The target is the cell fate regulator YlbF (YheA/YmcA/DUF963 family) from Sporomusaceae: MNVHDKAHELGKALRNSEEYQAFLATKQQLDGDAASKKMVQDFFKKKLTAEYELMAGNPEDKEKSEELQKMYELIMLNPKARDFIHAHMRFQQIAADIYKIIGDAVAEGMDLFGKE

The starting binder is a nanobody, numbered sequentially along its chain: QVQLVESGGGLVQAGGSLRLSCAASGRHFWNYIMGWYRQAPGKQRELVAAIHDEIPIYYGDFVKGRFTISRGNAKNTVYLQMNSLSVEDTAVYYCAAREVDPHSVRVSSPSSKLYWGQGTQVTVSS

Predicted complex (target, then binder):
Amino acid sequence: MNVHDKAHELGKALRNSEEYQAFLATKQQLDGDAASKKMVQDFFKKKLTAEYELMAGNPEDKEKSEELQKMYELIMLNPKARDFIHAHMRFQQIAADIYKIIGDAVAEGMDLFGKE
Amino acid sequence: QVQLVESGGGLVQAGGSLRLSCAASGRHFWNYIMGWYRQAPGKQRELVAAIHDEIPIYYGDFVKGRFTISRGNAKNTVYLQMNSLSVEDTAVYYCAAREVDPHSVRVSSPSSKLYWGQGTQVTVSS
């Protein structure tokens, strides 16, 4: 057994997971509905724009925050958009959990400045 | 709990190139916008480039196509390839990370969600 064999096994398990398969299925349904897909794309784009504008030193824009809230509410009323968002979130959580498990297993000696 | 360590800075002649690296550790690494800032002597820190997931989402106007931000295959390293360097690019370059919840409508407070590296000096000589 070697590390690469285990990594391939993990990749296969993740690919076959309920979380990943639901994500693929909901994405396929979303891709087939241009209006629902645009709704999700516009939300993510505006969200990321607002985040990096704060990073660039621009003040928080209350109007953009209110618009994001309204867009999210509309997404939650659209079954295809809603189901995609929920499946995407669940898959991101399992992926994050896997990276945490790996990181915790090899944490000893990895910090260069003794902080964590 | 994100720790950022920069490397790749140094002295370079005008017209030259450098590649900065930022090693990130900690949970939720995938949920961050990663970026490079710079601070020249006597100037305010300014955002140079930002990347979310593997997609660059920001370049400062002063970059003018000379710099490229990218992520390593393992997604725990962020690079800034800097080409055609000039004296005006001399600064301390900082790696930074901002936590993002893509499913939340609330934009995070800048001060509570922004992590900084220690910085790496880039000096461009004529």

Every structure and effect described here comes from computational prediction rather than measurement.

## Step 1: V105I

The binder's Val105, in CDR3, nestles against target Phe43, Leu68, Gln69 and Tyr72. What does V105I do?

Predicted affinity falls, and the starting design remains the running best. The variant has no reliably modelled pose, but this pocket may have little room for an extra carbon.

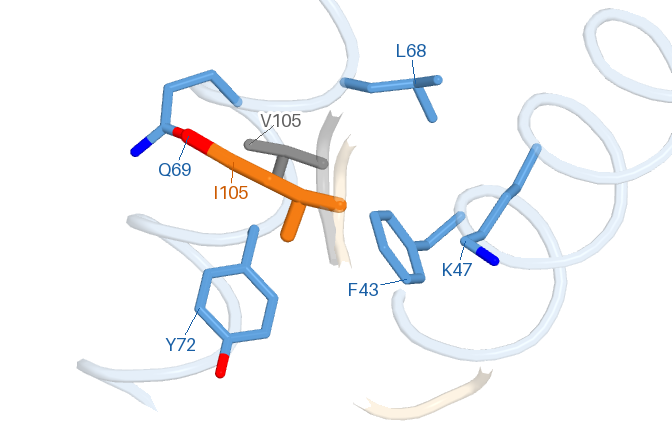
V105I, with the old side chain in gray, the new one in orange, and target Phe43, Leu68, Gln69 and Tyr72 in blue. The close-ups each come from a single predicted structure, whose polar contacts are dashed; the text counts only contacts that most of the models share.

## Step 2: H28T

What follows from H28T, at a CDR1 histidine that makes no consistent contact with the target?

The modelled interaction gets stronger, and H28T is carried forward. Thr28 has no steady contact either, but its binder neighbor Arg27 now rests on target Tyr99. The benefit is probably indirect, through how the loop settles.

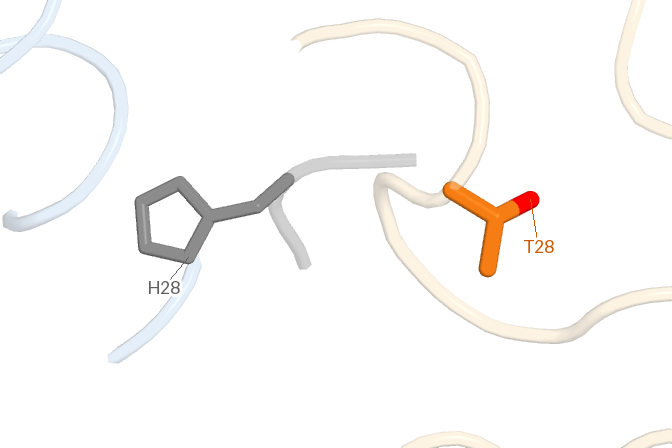
H28T, with the old binder laid onto the new pose and no target residue near enough to draw.

## Step 3: W30F and G35Y

In CDR1, Trp30 lies against target Tyr99, and Gly35 grazes target Met55. How do W30F and G35Y fare together?

The pair is computed to be strongly unfavorable and is dropped. Its contacts are uncertain. A tyrosine ring replacing glycine could crowd the space near Met55, though neither replacement is tested alone.

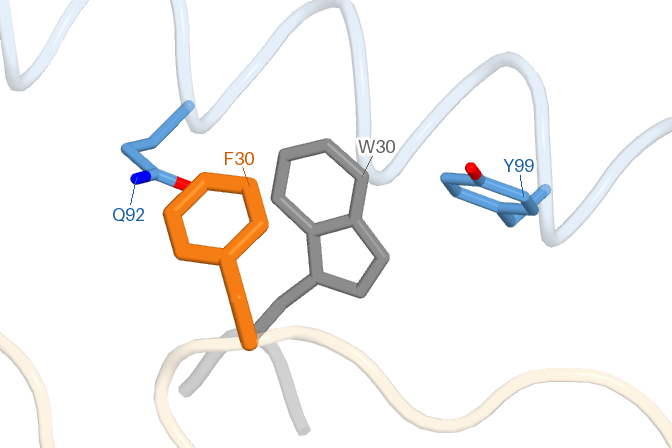
W30F near target Gln92 and Tyr99, with the variant laid onto the earlier design's pose.

## Step 4: H103I

His103 in CDR3 touches target Ile85 and His88 and hydrogen bonds to the latter. What is the effect of H103I?

Predicted affinity decreases sharply, so histidine stays. No dependable pose emerges. Isoleucine cannot form the hydrogen bond, and its branched shape may fit poorly where a flat ring sat.

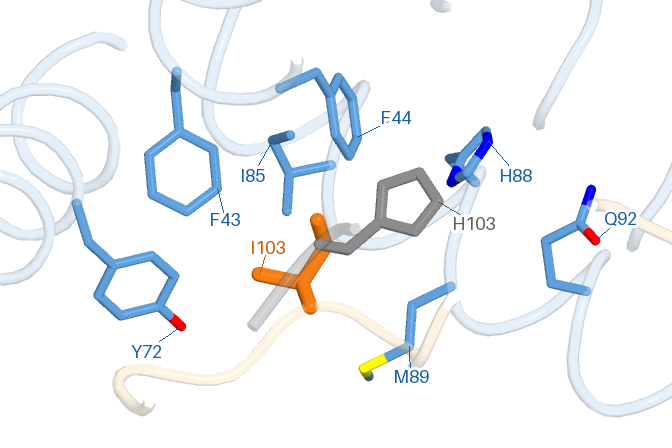
H103I among target Phe43, Phe44, Ile85 and His88.

## Step 5: I57V and R98K

Ile57 in CDR2 meets target Tyr52 through packing and a backbone hydrogen bond. Arg98 in CDR3 forms a salt bridge with target Glu51 and lies along Leu54 and Met55. What happens with I57V plus R98K?

This variant is expected to be a weaker binder and is set aside. Its placement is unclear. Both replacements preserve chemical character but shorten the side chain, so lost reach at either site could be responsible.

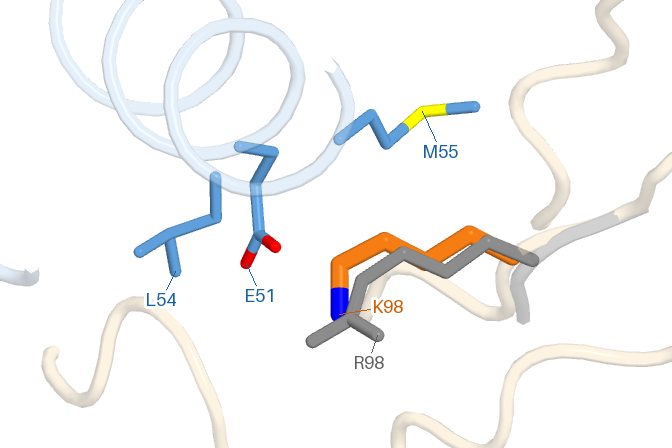
R98K beside target Glu51, Leu54 and Met55.

## Step 6: R98F and R106N

Binder Arg98 pairs with target Glu51, while binder Arg106 makes a backbone hydrogen bond to target Lys47. What comes of R98F with R106N?

The modelled interaction gets much weaker, and both arginines are retained. There is no trustworthy pose, but phenylalanine cannot form a salt bridge and would probably leave Glu51 without its partner. R106N may also contribute.

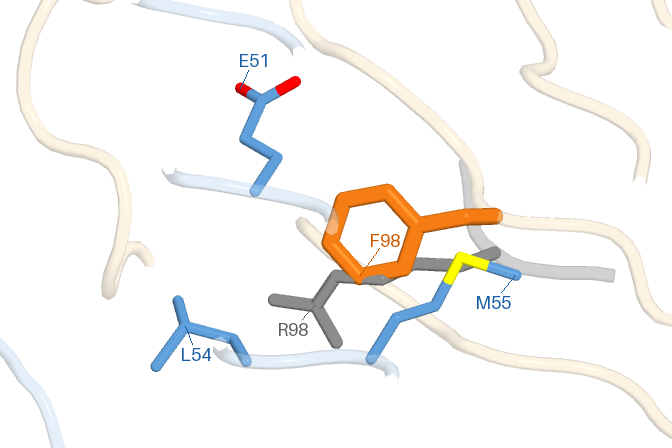
R98F with target Glu51, Leu54 and Met55.

## Step 7: Y58T

Tyr58 in CDR2 leans on target Tyr52 and Ala56. How does the design respond to Y58T?

Predicted affinity is about unchanged, and the running best keeps tyrosine. Thr58 makes no lasting contact, but binder Ala50 and Tyr59 now touch target Tyr52 and Ala56, respectively. Binder Asp101 also gains a backbone hydrogen bond to target Lys47. These additions may offset the missing ring.

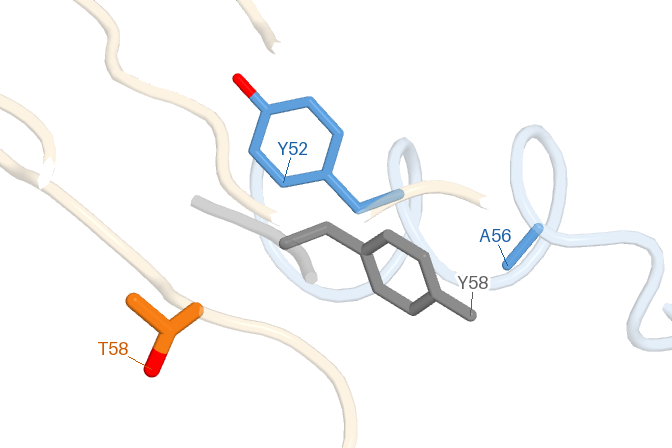
Y58T next to target Tyr52 and Ala56.

## Step 8: N31Y and H103N

Asn31 in CDR1 only brushes target Gln92, whereas binder His103 sits against target Ile85 and His88. What do N31Y and H103N do together?

Predicted affinity falls, and neither is kept. The new contacts cannot be assigned with confidence. Asparagine can hydrogen bond but may fill the site less well than a ring, and the added bulk at position 31 is another possible cause.

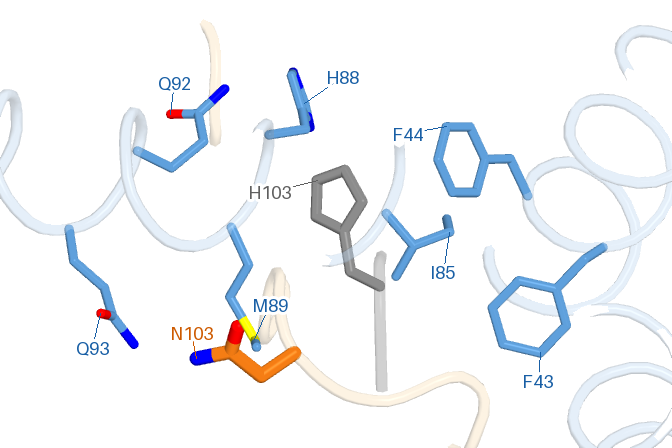
H103N near target Phe43, Ile85 and His88, with the variant laid onto the earlier design's pose.

## Step 9: Y58F

What about Y58F, which removes only the hydroxyl from the binder ring touching target Tyr52 and Ala56?

The replacement is computed to be highly unfavorable and is discarded. No reliable pose is found, and the contacts do not explain why phenylalanine costs so much where threonine is tolerated.

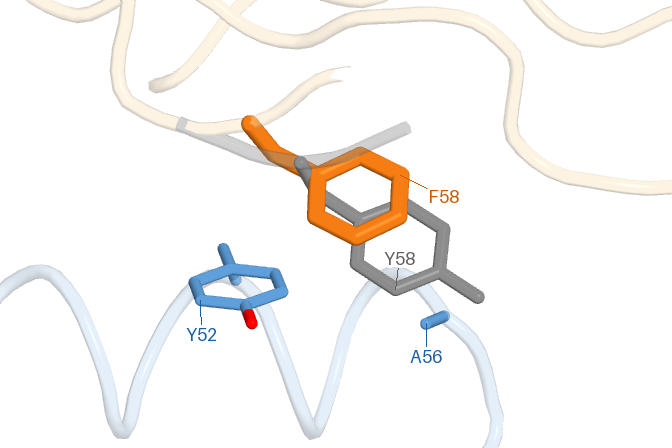
Y58F alongside target Tyr52 and Ala56.

## Step 10: R98W

Binder Arg98 spans target Glu51, Leu54 and Met55. What does R98W do on its own?

A much weaker binder is expected, so arginine remains. Although the new geometry is uncertain, the likely problem is that tryptophan is bulky and uncharged. Arginine offers both a charged tip for the glutamate and a flexible stem for the hydrophobic neighbors.

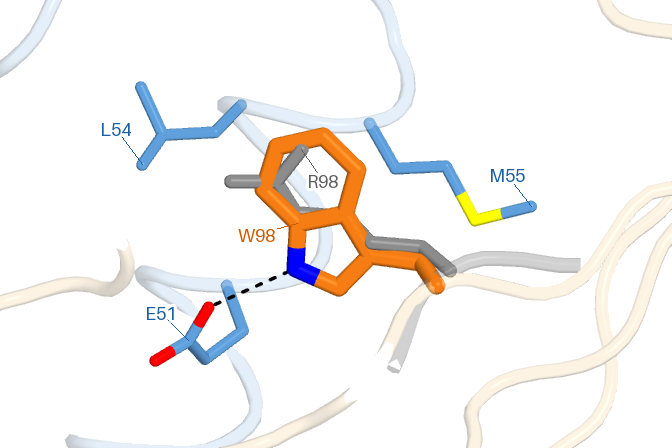
R98W near target Glu51, Leu54 and Met55.

## Step 11: D101Q

Asp101 in CDR3 makes only glancing contact with target Lys47. How does D101Q turn out?

The modelled interaction gets weaker, and aspartate is kept. With no clear pose to inspect, one plausible reading is that the negative charge attracts Lys47 even without close contact, which neutral glutamine cannot match.

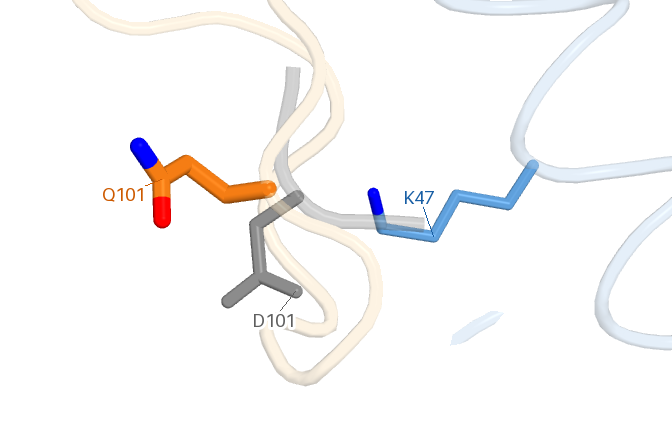
D101Q and target Lys47.

## Step 12: I33L and H103F

Ile33 in CDR1 presses against target Leu48, Glu51 and Met55, and binder His103 against target Ile85 and His88. What results from I33L with H103F?

Predicted affinity decreases, leaving the running best as it is. The variant cannot be placed reliably. Leucine's different branching might disturb the fit against the helix, but this step alone cannot separate the two replacements.

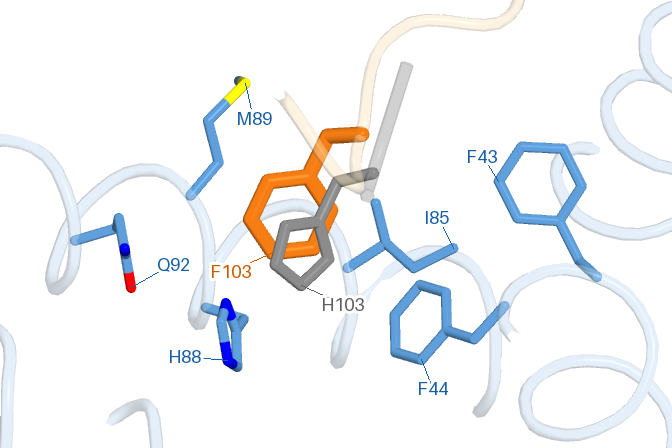
H103F with target Phe43, Phe44, Ile85 and His88.

## Step 13: I57F and V100A

Binder Ile57 contacts target Tyr52, and Val100 in CDR3 rests on target Glu51. Where do I57F and V100A lead?

Together they are computed to be very unfavorable, and both are dropped. The pose is unresolved. A ring at position 57 might crowd Tyr52, alanine might leave a gap over Glu51, or both.

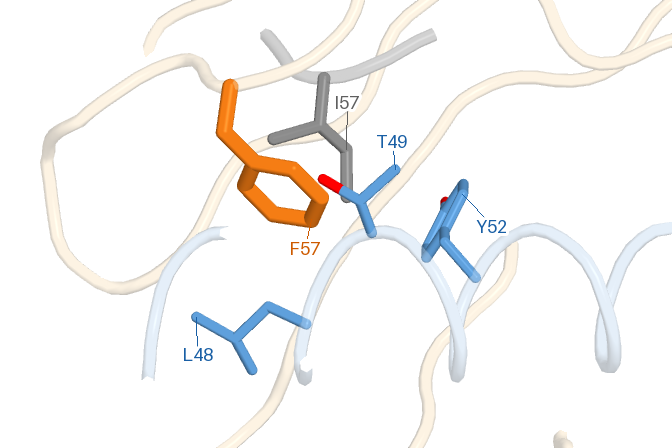
I57F near target Leu48, Thr49 and Tyr52.

## Step 14: I57P and H103F

Binder Ile57 packs and hydrogen bonds with target Tyr52, while binder His103 does both with target His88 and also touches Ile85. What happens when I57P accompanies H103F?

Predicted affinity rises greatly, and both join H28T in the running best. Phe103 gives up the hydrogen bond but reaches target Phe43 and Phe84 as well as Ile85 and His88, a largely hydrophobic pocket that should suit its ring.

Pro57 only skims target Tyr52, but binder Ala50 now packs there and binder His52 gains a backbone hydrogen bond to it. Binder Trp30 shifts from target Tyr99 to His88. Proline may hold CDR2 in a helpful shape. Neither replacement can take sole credit, and step 12 shows that H103F does not guarantee a gain.

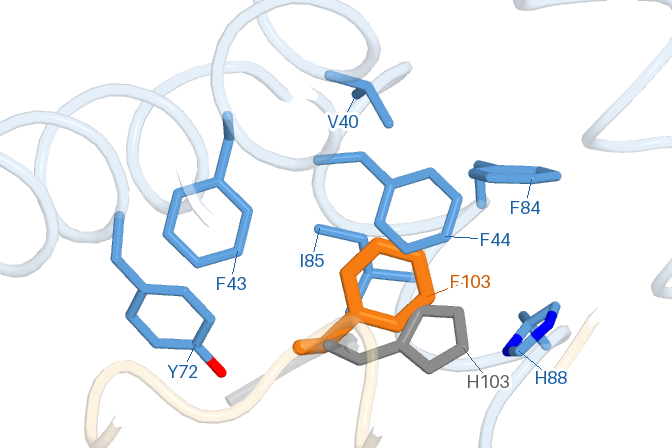
H103F amid target Val40, Phe43, Phe84, Ile85 and His88.

## Step 15: V107T

Val107 in CDR3 touches target Leu54. What is the effect of V107T?

The modelled interaction is essentially unchanged, and valine stays. Thr107 maintains the Leu54 contact, probably because the two side chains have nearly the same shape.

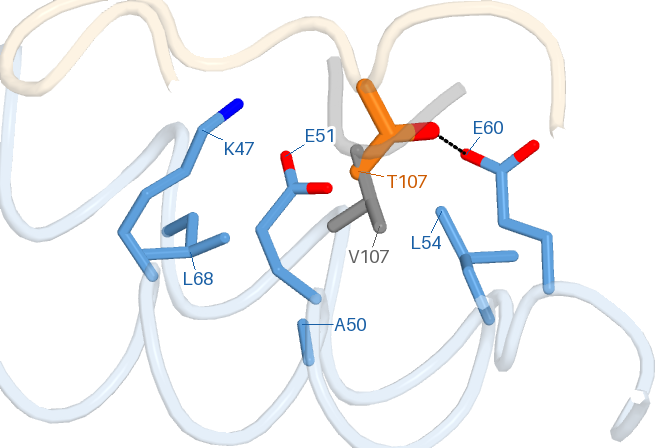
V107T beside target Lys47, Glu51 and Leu54.

## Step 16: W30G

Binder Trp30 now lies against target His88. How does W30G fare?

Predicted affinity increases, and W30G enters the running best. Gly30 scarcely reaches target Gln92, but binder Thr28 gains contact with target Tyr99, and binder Phe29 with target Leu14 and Phe91. Less bulk and a more flexible backbone may let these CDR1 neighbors settle onto the target.

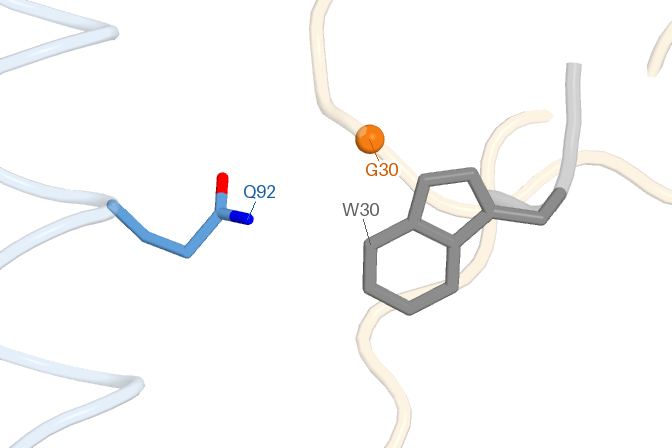
W30G near target Gln92, with the old binder laid onto the new pose.

## Step 17: V100K

Binder Val100 now fits among target Lys47, Leu48 and Glu51. What does V100K bring?

Predicted affinity falls steeply, so valine is retained. Lys100 forms a salt bridge with Glu51 but puts its positive charge close to Lys47. Binder Phe29, Pro102 and Phe103 also lose their respective contacts with target Leu14, His88 and Val40. Repulsion and disturbed packing appear to outweigh the new bridge.

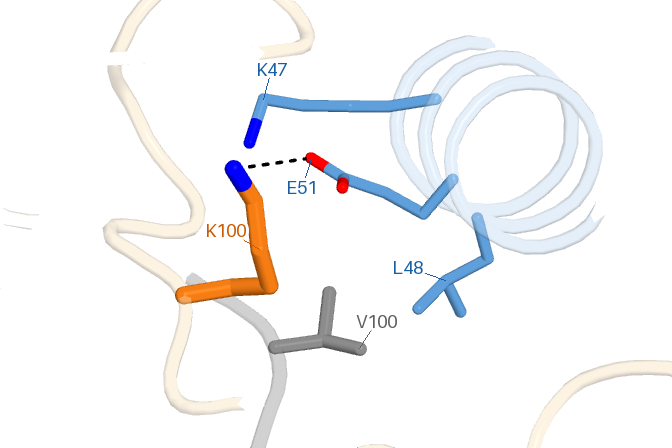
V100K among target Lys47, Leu48 and Glu51.

## What does this target want from a binder?

The best design overall carries H28T, W30G, I57P and H103F, and is expected to be a far stronger binder than the start: QVQLVESGGGLVQAGGSLRLSCAASGRTFGNYIMGWYRQAPGKQRELVAAIHDEIPPYYGDFVKGRFTISRGNAKNTVYLQMNSLSVEDTAVYYCAAREVDPFSVRVSSPSSKLYWGQGTQVTVSS

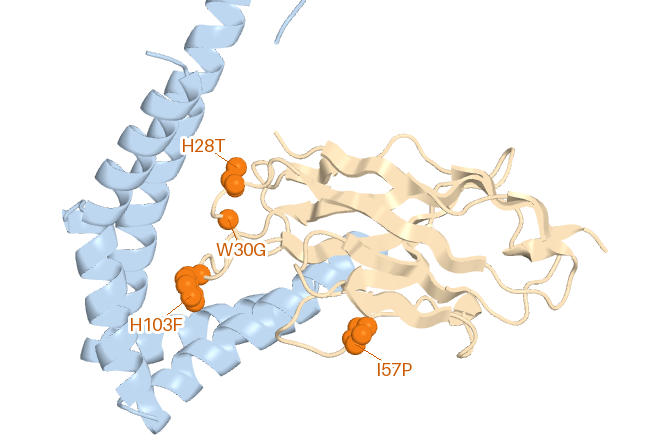
The final complex, with the target in pale blue, the binder in pale orange and the side chains that differ from the start as orange spheres.

The confidently modelled interface centers on the target helix running through Lys47, Leu48, Glu51, Tyr52 and Met55. Here the predictions favor arginine at binder position 98 to pair with Glu51, a compact, uncharged valine at 100 and aspartate at 101. Binder Ile33, Tyr37 and Leu47 cover target Met55, CDR2 surrounds target Tyr52, and CDR3 makes backbone hydrogen bonds to target Lys47.

Around that helix, the predictions favor well-fitted hydrophobic side chains. Binder Phe103, favored together with Pro57, occupies the pocket by target Phe43 and Phe84, and binder Val105 sits against target Tyr72. In CDR1, Thr28 and Gly30 are preferred, with Phe29 lying against target Leu14, Phe91, Ala95 and Tyr99.

Threonine is tolerated at binder positions 58 and 107. The predictions argue against tryptophan at 98, lysine at 100, glutamine at 101, isoleucine at 103 or 105, and phenylalanine at 58. Replacements seen only in unfavorable pairs, such as I33L and G35Y, call for caution, although their individual effects remain unknown.